Client: The target is the blue (type 1) copper domain-containing protein from Halobacteria.
Target sequence: MDRRTVLRLSGVALAGGLAGCGGSESGDTPTATAQGNLVEMTDELVFEPAEITVSVGDTVTWENTGSVPHSVTAYEEKIPDGATYFASGGFDSESAARDAYPNEGSIGGGETYEHTFETAGEFQYFCIPHESQMKGTVVVE
Starting antibody Fv, with each chain numbered straight through from its first residue: VH: EVQLVESGGGLVQPGGSLRLSCAASGFTLSDYFIHWVRQSPGKGLEWVARINVRDGKTRYADSVKGRFTISADTSKNTAYLQMNSLRAEDTAIYYCSRQDPSVGDGLDYWGQGTLVTVSS VL: DIQMTQSPILLSASVGDRVTITCRASQDIGNTLAWYQQRTNGSPRLLIYSASKLQSGVPSRFSGSRSGTDFTLTISSLQPEDIADYYCQQNNQGLITFGAGTKVEIK

In silico complex, binder last:
């Protein structure tokens, strides 16, 4: 449950904006771009942003920036055919993720979850304890 | 032992005001969402308001928006419902209840309720 | 707004009977449904959360299930202490609605 465990570096392409654009840093510190693709999970019970667009091979990082625990759980019927299922806690199906929560799959305050997207398409996901208001989409191009 | 105890109900004329209190014990209020739910004869349960005690953000039913204010005082471990511009249709038993946001949307503990009667 | 249609309004059964109460949501709410019991002169008591998870301290004769937007509370063997009103509840975007309730009686 350590914020220091943010990214696995092996085999992950860094964003092209990593290097040295002195002007870009002065305008807006692009926190999400500098750390890769970041989605925040908040005490307002939202994924921020609710939709993020990434490239095939990119890793998305979800960070709980509040204190209320959350999960990242893909809707199994709302991801591209043949895509790898993802859920915090490392489950291979939606039903397994739902059954294990809250004992497993919970992302506590300051903790992160990552998934690398290898299949193009649209991935819809949700937070198990907050499903009625906390949904998101990753668009992989 | 988790307990919620409502107080402050009573008889009030239309247009009047009351403040309800919900004293919590056995848990730290700031870790939870607190709800007010009311029940009038023949109407069943009606949700009124919610507060996320940690960040102070609130939600209200349309029927009370602009008239009722939910709040919390963490130093007293107590939530409140300020009810202004009361109407006859606000007559009900008012419950406070708790939601553990880490678990889900269920309201896992409820107080005993306090009666509010709005009558001329 | 999401409407919860609860049925039946009144249910009369004998001790030992299997009892089923149904709520239908007007749209997909996933598993975000809870069931409550309220005895005469009592406060509501959480029975089931997340559609099917049994709250701590609730007898195992109570269970919940979901099929699409249809949710069911089952009492496998009705007991005299189960005389109560029963309500379903959902939370859409922070707006909670309850079903109209089901009164359960022993005949």
């Amino acid at each position: 449950m350590d914020r220091r465990t943010v990214l696995r570096l092996s085999g992950v392409a860094l964003a092209g904006g990593l290097a040295g654009c002195g002007g870009s840093e002065s305008g807006d510190t692009p926190t999400a771009t500098a750390q890769g693709n970041l989605v925040e999970m908040t005490d307002e019970l939202v994924f921020e942003p609710a939709e993020i667009t990434v490239s095939v091979g990119d890793t998305v990082t979800w960070e709980n920036t509040g204190s209320v625990p959350h999960s990242v759980t893909a809707y199994e019927e709302k991801i591209p055919d043949g895509a790898t299922y993802f859920a915090s806690g490392g489950f291979d199906s939606e039903s397994a993720a739902r059954d294990a929560y809250p004992n497993e799959g919970s992302i506590g305050g300051g903790e992160t979850y990552e998934h690398t997207f290898e299949t193009a398409g649209e991935f819809q996901y949700f937070c198990i304890p907050h499903e009625s208001q906390m949904k998101g989409t990753v668009v992989v191009e | 032992e988790v307990q919620l105890v409502e107080s402050g109900g009573g008889l009030v004329q239309p247009g009047g005001s009351l403040r309800l209190s919900c004293a919590a014990s056995g848990f730290t209020l700031s870790d939870y969402f607190i709800h007010w739910v009311r029940q009038s004869p023949g109407k069943g349960l009606e949700w009124v308001a919610r507060i996320n005690v940690r960040d102070g953000k609130t939600r209200y039913a349309d029927s009370v928006k602009g008239r009722f204010t939910i709040s919390a005082d963490t130093s007293k471990n107590t939530a409140y419902l300020q009810m202004n511009s009361l109407r006859a249709e606000d007559t009900a038993i008012y419950y406070c209840s708790r939601q553990d946001p880490s678990v889900g949307d269920g309201l896992d503990y409820w107080g005993q309720g306090t009666l509010v009667t709005v009558s001329s | 707004d999401i409407q919860m249609t609860q049925s039946p309004i009144l249910l009369s059964a004998s001790v030992g009977d299997r009892v089923t109460i149904t709520c239908r949501a007007s749209q997909d709410i996933g598993n975000t449904l809870a069931w409550y019991q309220q005895r005469t002169n009592g406060s509501p008591r959480l029975l089931i959360y997340s559609a099917s998870k049994l709250q701590s301290g609730v007898p195992s004769r109570f269970s919940g299930s979901r099929s699409g937007t249809d949710f069911t509370l089952t009492i496998s063997s009705l007991q005299p202490e189960d005389i109560a009103d029963y309500y379903c509840q959902q939370n859409n975007q922070g707006l909670i609605t309850f079903g109209a309730g089901t009164k359960v009686e022993i005949k």
The structures and binding effects discussed here are all computed; none has been measured. Trial 1 makes two changes to the starting design, H:N52S in CDR-H2 and L:G30N in CDR-L1. How does it fare?

Consultant: It is expected to be a much weaker binder, so the incumbent stays as it is. Before the changes, H:N52 lies near the target's D43 and L:G30 near its E131, both with only slight contact. Afterwards the model gives no dependable placement, so the new contacts can't be read. Asparagine is bulkier than glycine, which may matter at L:30, but the two changes aren't separated.

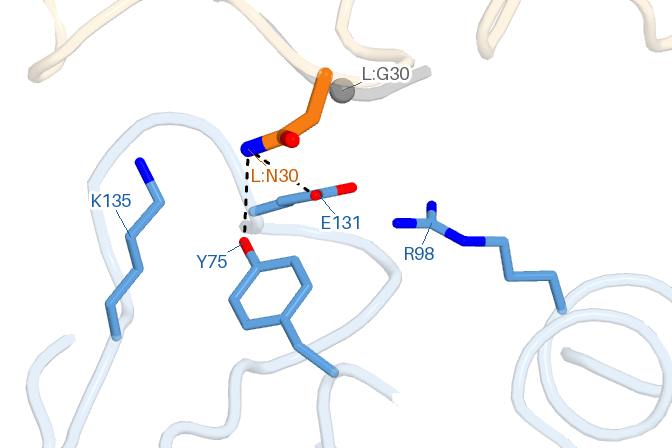
L:G30N in close-up, old side chain gray, new one orange, and the target's Y75, R98, E131 and K135 blue. Dashes in these pictures mark polar contacts in a single prediction; the discussion ignores those that don't recur across predictions.

Client: Trial 2 is a single change in CDR-H3, H:G104M. What does a long side chain do there?

Consultant: The prediction is a much weaker binder, and the incumbent is kept. H:G104 only grazes the target's P129, and with methionine the complex is no longer modelled clearly enough to show what replaces that contact. Glycine has no side chain, so a likely reason is that this spot has little room for one.

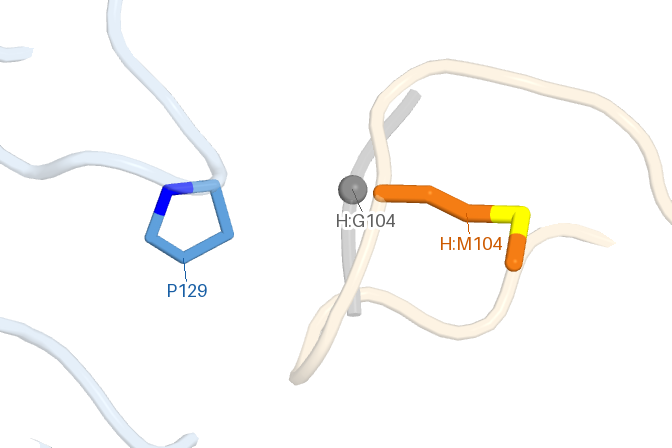
Close-up of H:G104M with the target's P129.

Client: Trial 3 moves to the light chain, with L:N31Y in CDR-L1 and L:Q93D in CDR-L3. Is the pair worth keeping?

Consultant: It is expected to bind about as well as the incumbent, so neither change is carried forward. L:Y31 keeps the backbone hydrogen bond to the target's E131 and adds contact with its R98, while L:D93 still rests against Q133. L:R66 no longer sits close to R98, a pairing of like charges. Tyrosine's larger ring probably explains the added reach to R98, yet no overall gain is predicted.

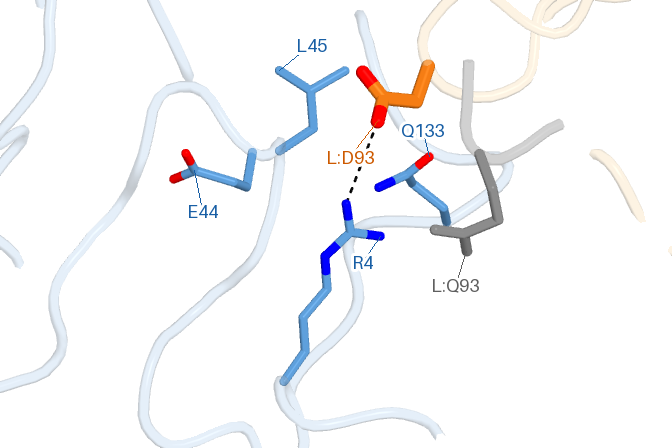
Close-up of L:Q93D, the old binder laid onto the new pose, with the target's R4, E44, L45 and Q133.

Client: In trial 4, H:S102Y in CDR-H3 comes with L:I29V in CDR-L1. What is the effect?

Consultant: A much weaker binder is expected, and the incumbent stands. H:S102 starts against the target's P69 with a backbone hydrogen bond to Y101; L:I29 has only a light touch on E131. Neither new residue is placed reliably. Tyrosine is far larger than serine and may not fit beside P69, though the accompanying change prevents a firm verdict.

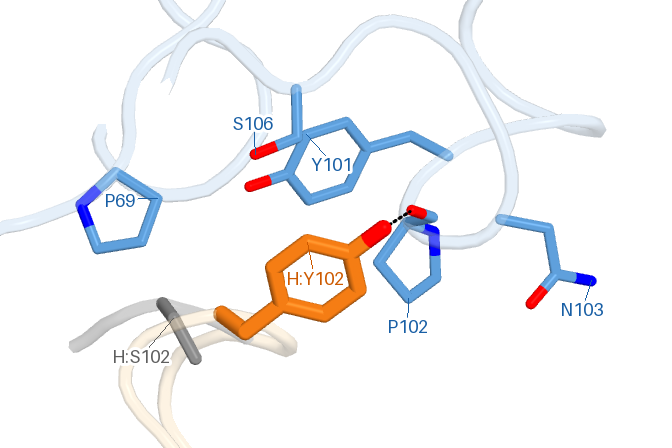
Close-up of H:S102Y with the target's P69, Y101, P102, N103 and S106.

Client: Trial 5 combines H:G104K in CDR-H3 with L:N91G in CDR-L3. Does lysine do any better at H:104?

Consultant: This too is predicted to be a much weaker binder, and the incumbent doesn't change. H:G104 has its slight contact with the target's P129, and L:N91 makes a backbone hydrogen bond to S132. The altered complex isn't resolved well enough to say whether either survives. Lysine adds both bulk and charge where glycine has neither, a plausible cost, but L:N91G may share the blame.

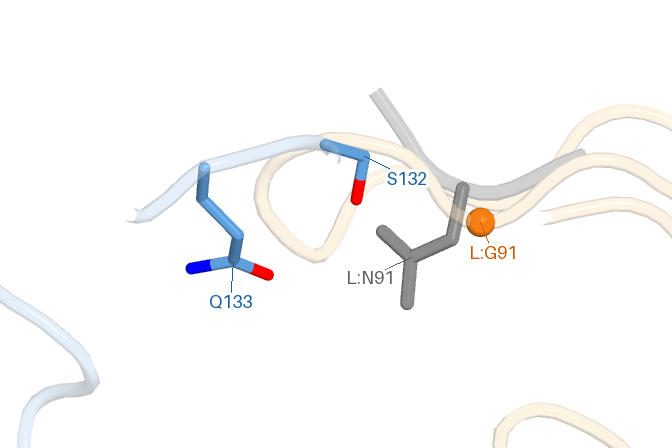
Close-up of L:N91G, the variant laid onto the earlier design's pose, with the target's S132 and Q133.

Client: Trial 6 tries H:G104D in CDR-H3 together with L:G30I in CDR-L1. What happens with an acid in one loop and a greasy residue in the other?

Consultant: The pair is expected to be a much weaker binder, leaving the incumbent in place. Both glycines have only marginal contacts, H:G104 with the target's P129 and L:G30 with E131, and the prediction offers no trustworthy position for their replacements. Each change puts a side chain where there was none, so crowding is a reasonable guess at either site.

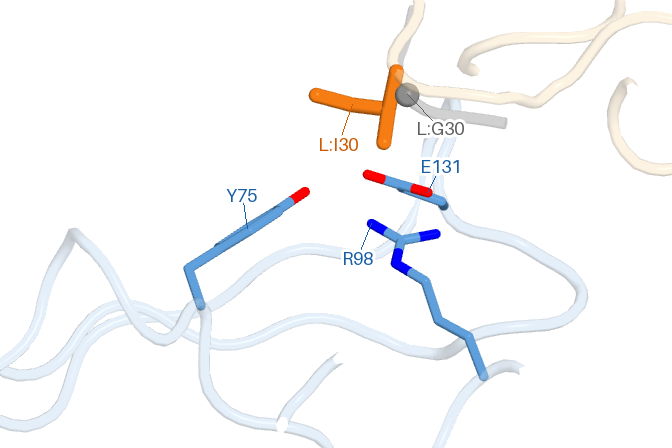
Close-up of L:G30I, the variant laid onto the earlier design's pose, with the target's Y75, R98 and E131.

Client: Trial 7 makes two heavy-chain changes, H:K57Y in CDR-H2 and H:S102A in CDR-H3. H:K57 has a salt bridge with the target's E44, so what does losing it do?

Consultant: The double variant is expected to be a stronger binder, and both changes enter the incumbent. H:Y57 gives up the salt bridge but stays against E44. H:A102 keeps its contact with P69 and its backbone hydrogen bond to Y101. On the light chain, L:N31 now touches R98, and L:N91 gains contact and a hydrogen bond with S132. Tyrosine's aromatic surface may make up for the lost charge pairing, but this trial can't divide the credit.

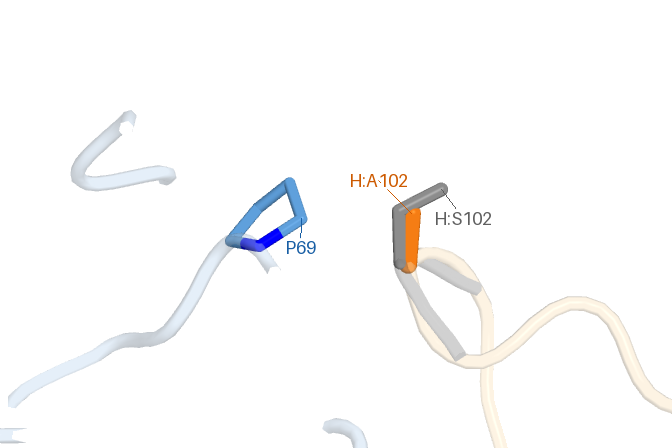
Close-up of H:S102A with the target's P69.

Client: Trial 8 is L:K53R in CDR-L2, one positive charge for another. Is that a safe swap?

Consultant: No, a much weaker binder is predicted, and the incumbent keeps lysine. L:K53 hydrogen-bonds to the backbone of the target's R98 and Y101; L:R53 keeps only the bond to R98. Positive charge alone therefore seems insufficient, and arginine's bulkier end group may suit the spot less well.

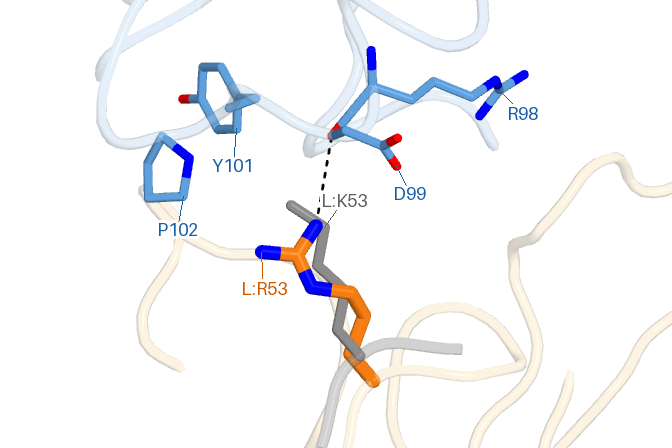
Close-up of L:K53R with the target's R98, D99, Y101 and P102.

Client: Trial 9 puts methionine at the same position, L:K53M, alongside L:G94N in CDR-L3. How does that compare with the incumbent?

Consultant: It is expected to be a weaker binder, so both changes are dropped. L:M53 has no lasting contact with the target, where lysine had its bonds to the backbone of R98 and Y101. L:N94 still hydrogen-bonds to Q133, now through its side chain instead of its backbone, while L:N91 loses its bond to S132. Methionine's uncharged side chain probably can't stand in for lysine's, though L:G94N could also contribute.

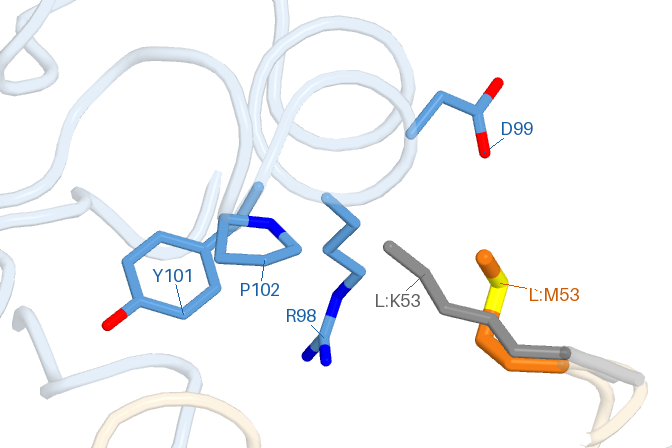
Close-up of L:K53M with the target's R98, D99, Y101 and P102.

Client: Trial 10 brings back L:Q93D in CDR-L3, this time alone and on the current incumbent. Does it behave differently?

Consultant: Yes, here it is expected to be a stronger binder, and L:D93 joins the incumbent. The backbone-to-backbone hydrogen bond with the target's S132 remains. The contact with Q133 goes, as does the backbone bond from L:G94 to Q133. The listed contacts show losses and no gains, so they don't explain the improvement.

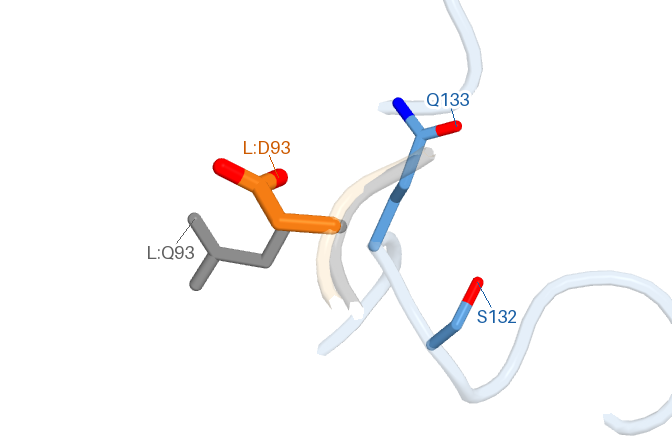
Close-up of L:Q93D with the target's S132 and Q133.

Client: Trial 11 changes the neighbouring residue, L:N92D, also in CDR-L3. Does a second acid help?

Consultant: It makes no real difference: binding is predicted to be about equal, and the incumbent keeps asparagine. Both L:N92 and L:D92 make only faint contact with the target's S132. With so little contact to begin with, the added charge probably has little to act on.

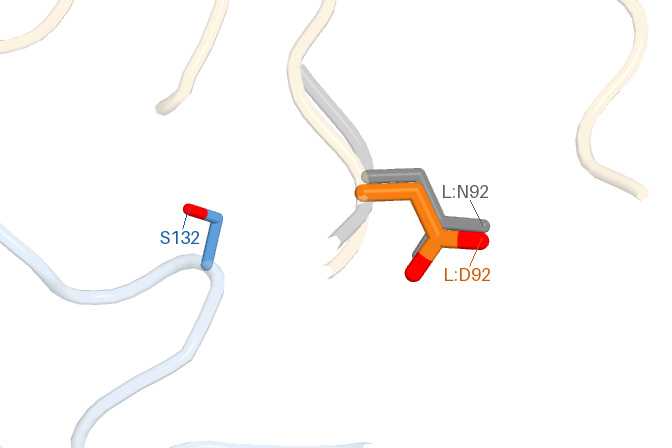
Close-up of L:N92D with the target's S132.

Client: Trial 12 pairs H:F33V in CDR-H1 with L:N31Y in CDR-L1. What becomes of the contacts on each chain?

Consultant: The result is expected to be a much weaker binder, and neither change is kept. H:F33 sits against the target's L45, and H:V33 has no stable contact at all. L:Y31 stays on R98 but loses the backbone hydrogen bond to E131, and L:N91 loses its bond to S132. Valine is smaller and lacks the aromatic ring, which may leave L45 uncovered. L:N31Y was level in its earlier pairing, but its share here is unknown.

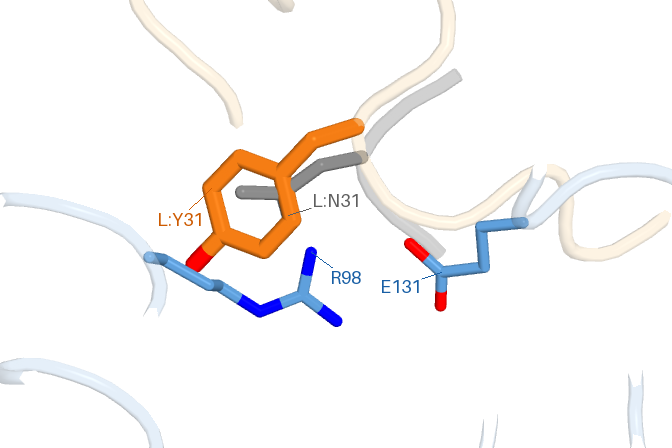
Close-up of L:N31Y with the target's R98 and E131.

Client: Trial 13 uses the smallest possible side chain at H:104, H:G104A in CDR-H3, with L:T32P in CDR-L1. Is alanine tolerated?

Consultant: Not in this pairing, which is predicted to be a much weaker binder; the incumbent is unchanged. Local contacts look much the same: H:A104 lightly meets the target's P129, and L:P32 still lies against E131 and S132. What disappears is the hydrogen bond from H:R50 to Q133. Even alanine's small bulk may be unwelcome at H:104, but L:T32P also removes a polar group, so the cause stays open.

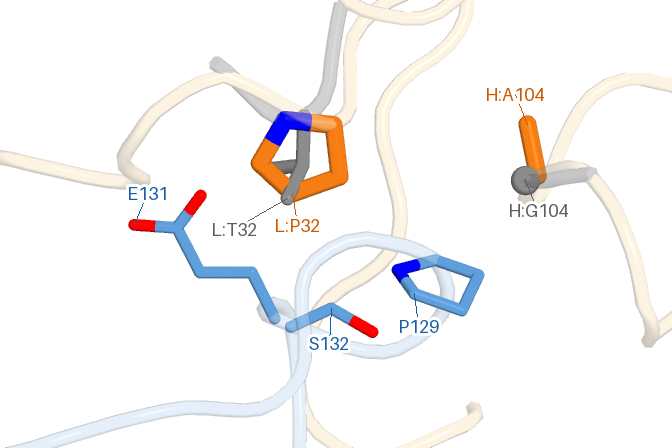
Close-up of L:T32P and H:G104A with the target's P129, E131 and S132.

Client: Trial 14 is H:D105P, next along in CDR-H3. What does the aspartate contribute?

Consultant: Replacing it is expected to give a much weaker binder, so the aspartate stays. In the incumbent, H:D105 makes slight contact with the target's P129 and S132; proline keeps only the P129 side. Elsewhere H:F33 loses L45, H:R50 loses Q133 and H:N52 loses its bond to the backbone of D43. New light-chain bonds, including a salt bridge from L:D28 to K135, don't compensate. Proline lacks aspartate's charge and polarity, which may be part of the cost.

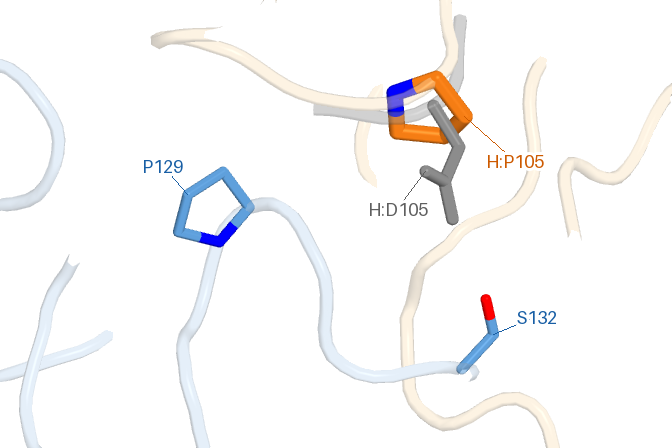
Close-up of H:D105P with the target's P129 and S132.

Client: Trial 15 is H:A102S in CDR-H3, which restores the starting residue. Does the alanine matter?

Consultant: It appears to: serine is expected to make a much weaker binder here, and the incumbent retains alanine. Both residues touch the target's P69 and make the backbone hydrogen bond to Y101. With serine, though, H:R50 loses its bond to Q133, H:N52 its bond to the backbone of D43, and L:N31 its contact with R98. Alanine's less polar side chain may suit P69 better, but the local contacts don't account for so large a drop.

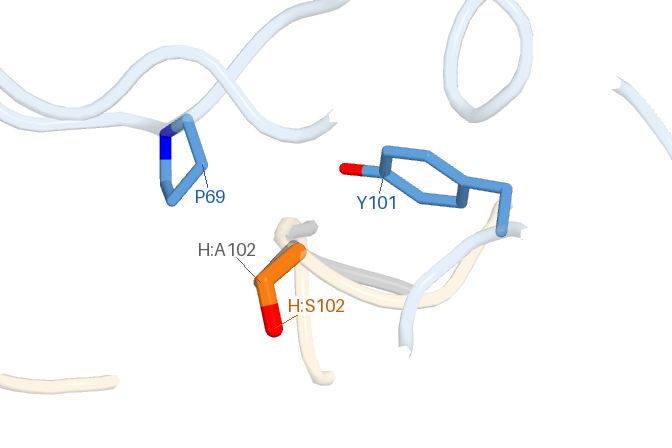
Close-up of H:A102S with the target's P69 and Y101.

Client: Trial 16 changes two CDR-L1 residues, L:D28I and L:G30A. Both sit at the edge of the contact area, so do they count?

Consultant: Together they do, since a much weaker binder is predicted and the incumbent is left alone. L:D28 has faint contact with the target's K78, and L:G30 with E131. No reliable arrangement emerges for the variant. Isoleucine removes a negative charge near a lysine, a possible cost, but the trial can't separate that from the change at L:30.

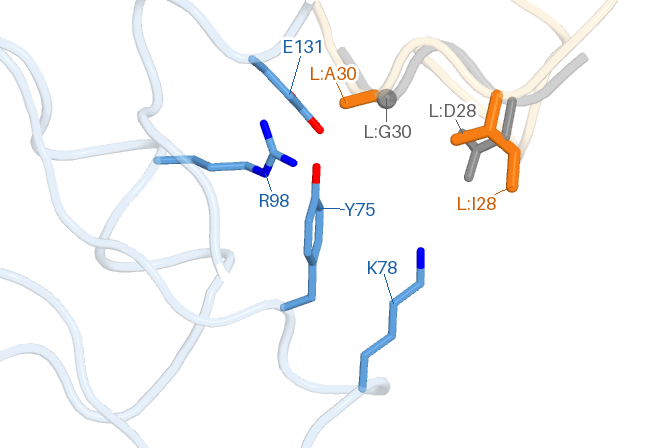
Close-up of L:G30A and L:D28I, the variant laid onto the earlier design's pose, with the target's Y75, K78, R98 and E131.

Client: Trial 17 joins H:D55K in CDR-H2 with L:N31Y in CDR-L1. What does reversing the charge at H:55 do?

Consultant: The pair is expected to be a stronger binder, and both changes are carried forward. H:D55 lies close to the target's D43, acid against acid; H:K55 makes a salt bridge with it instead. H:Y57 also reaches D43, and H:F33 adds contact with V68. L:Y31 keeps both R98 and the backbone bond to E131. Turning a repulsion into an attraction is a likely contributor, though L:N31Y isn't tested alone.

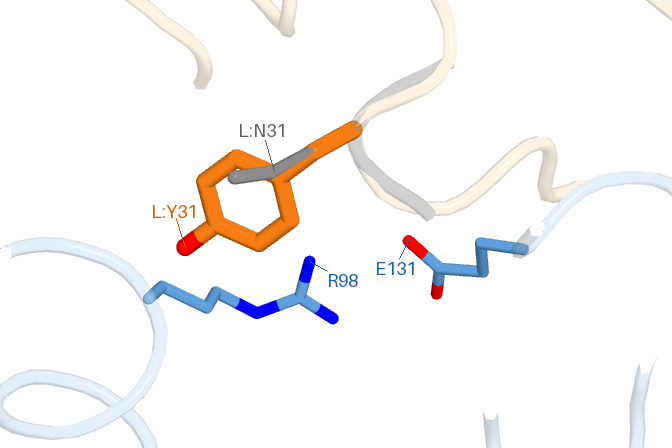
Close-up of L:N31Y with the target's R98 and E131.

Client: Where does that leave the design?

Consultant: The overall best is the trial 17 variant, which carries H:D55K, H:K57Y, H:S102A, L:N31Y and L:Q93D. It is expected to be a much stronger binder than the starting design.
Final design: VH: EVQLVESGGGLVQPGGSLRLSCAASGFTLSDYFIHWVRQSPGKGLEWVARINVRKGYTRYADSVKGRFTISADTSKNTAYLQMNSLRAEDTAIYYCSRQDPAVGDGLDYWGQGTLVTVSS VL: DIQMTQSPILLSASVGDRVTITCRASQDIGYTLAWYQQRTNGSPRLLIYSASKLQSGVPSRFSGSRSGTDFTLTISSLQPEDIADYYCQQNNDGLITFGAGTKVEIK

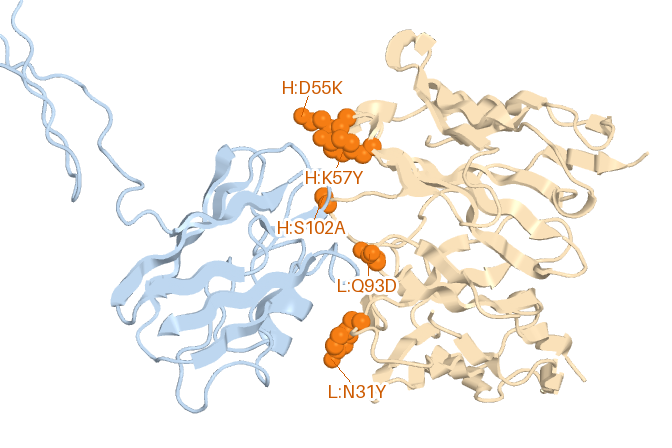
The whole final complex, target pale blue and binder pale orange, with the side chains that differ from the start as orange spheres.

Client: What, then, does this target want from a binder?

Consultant: On the heavy chain, the predictions favor an aromatic residue at H:33 against the target's L45 and V68, with valine doing badly in a paired trial. Near the acidic D43 and E44 they favor lysine at H:55 and tyrosine at H:57, though both arrived with other changes. At H:102 they favor small, nonpolar alanine beside P69: serine is much worse when tested alone, and tyrosine fails in a pair. H:D105 is best kept, at least over proline. H:G104 should stay glycine; methionine fails alone, and lysine, aspartate and alanine fail in pairs.

On the light chain, lysine at L:53 is favored for its hydrogen bonds to the target's backbone around R98 to Y101. Arginine is much worse alone, and methionine is worse in a pair. Aspartate at L:93 helps in the improved background, for reasons the contacts don't show. Tyrosine at L:31 can rest on R98, but its results follow its partners: level, much worse, then better. L:N91 is worth keeping for its contact with S132, although its glycine variant was never isolated. L:92 accepts asparagine or aspartate equally.

The predictions advise against filling L:G30, where asparagine, isoleucine and alanine all sit in much weaker pairs, and against placing an acid beside D43. They also warn that a light contact isn't a free position: several large predicted losses come from residues that hardly meet the target.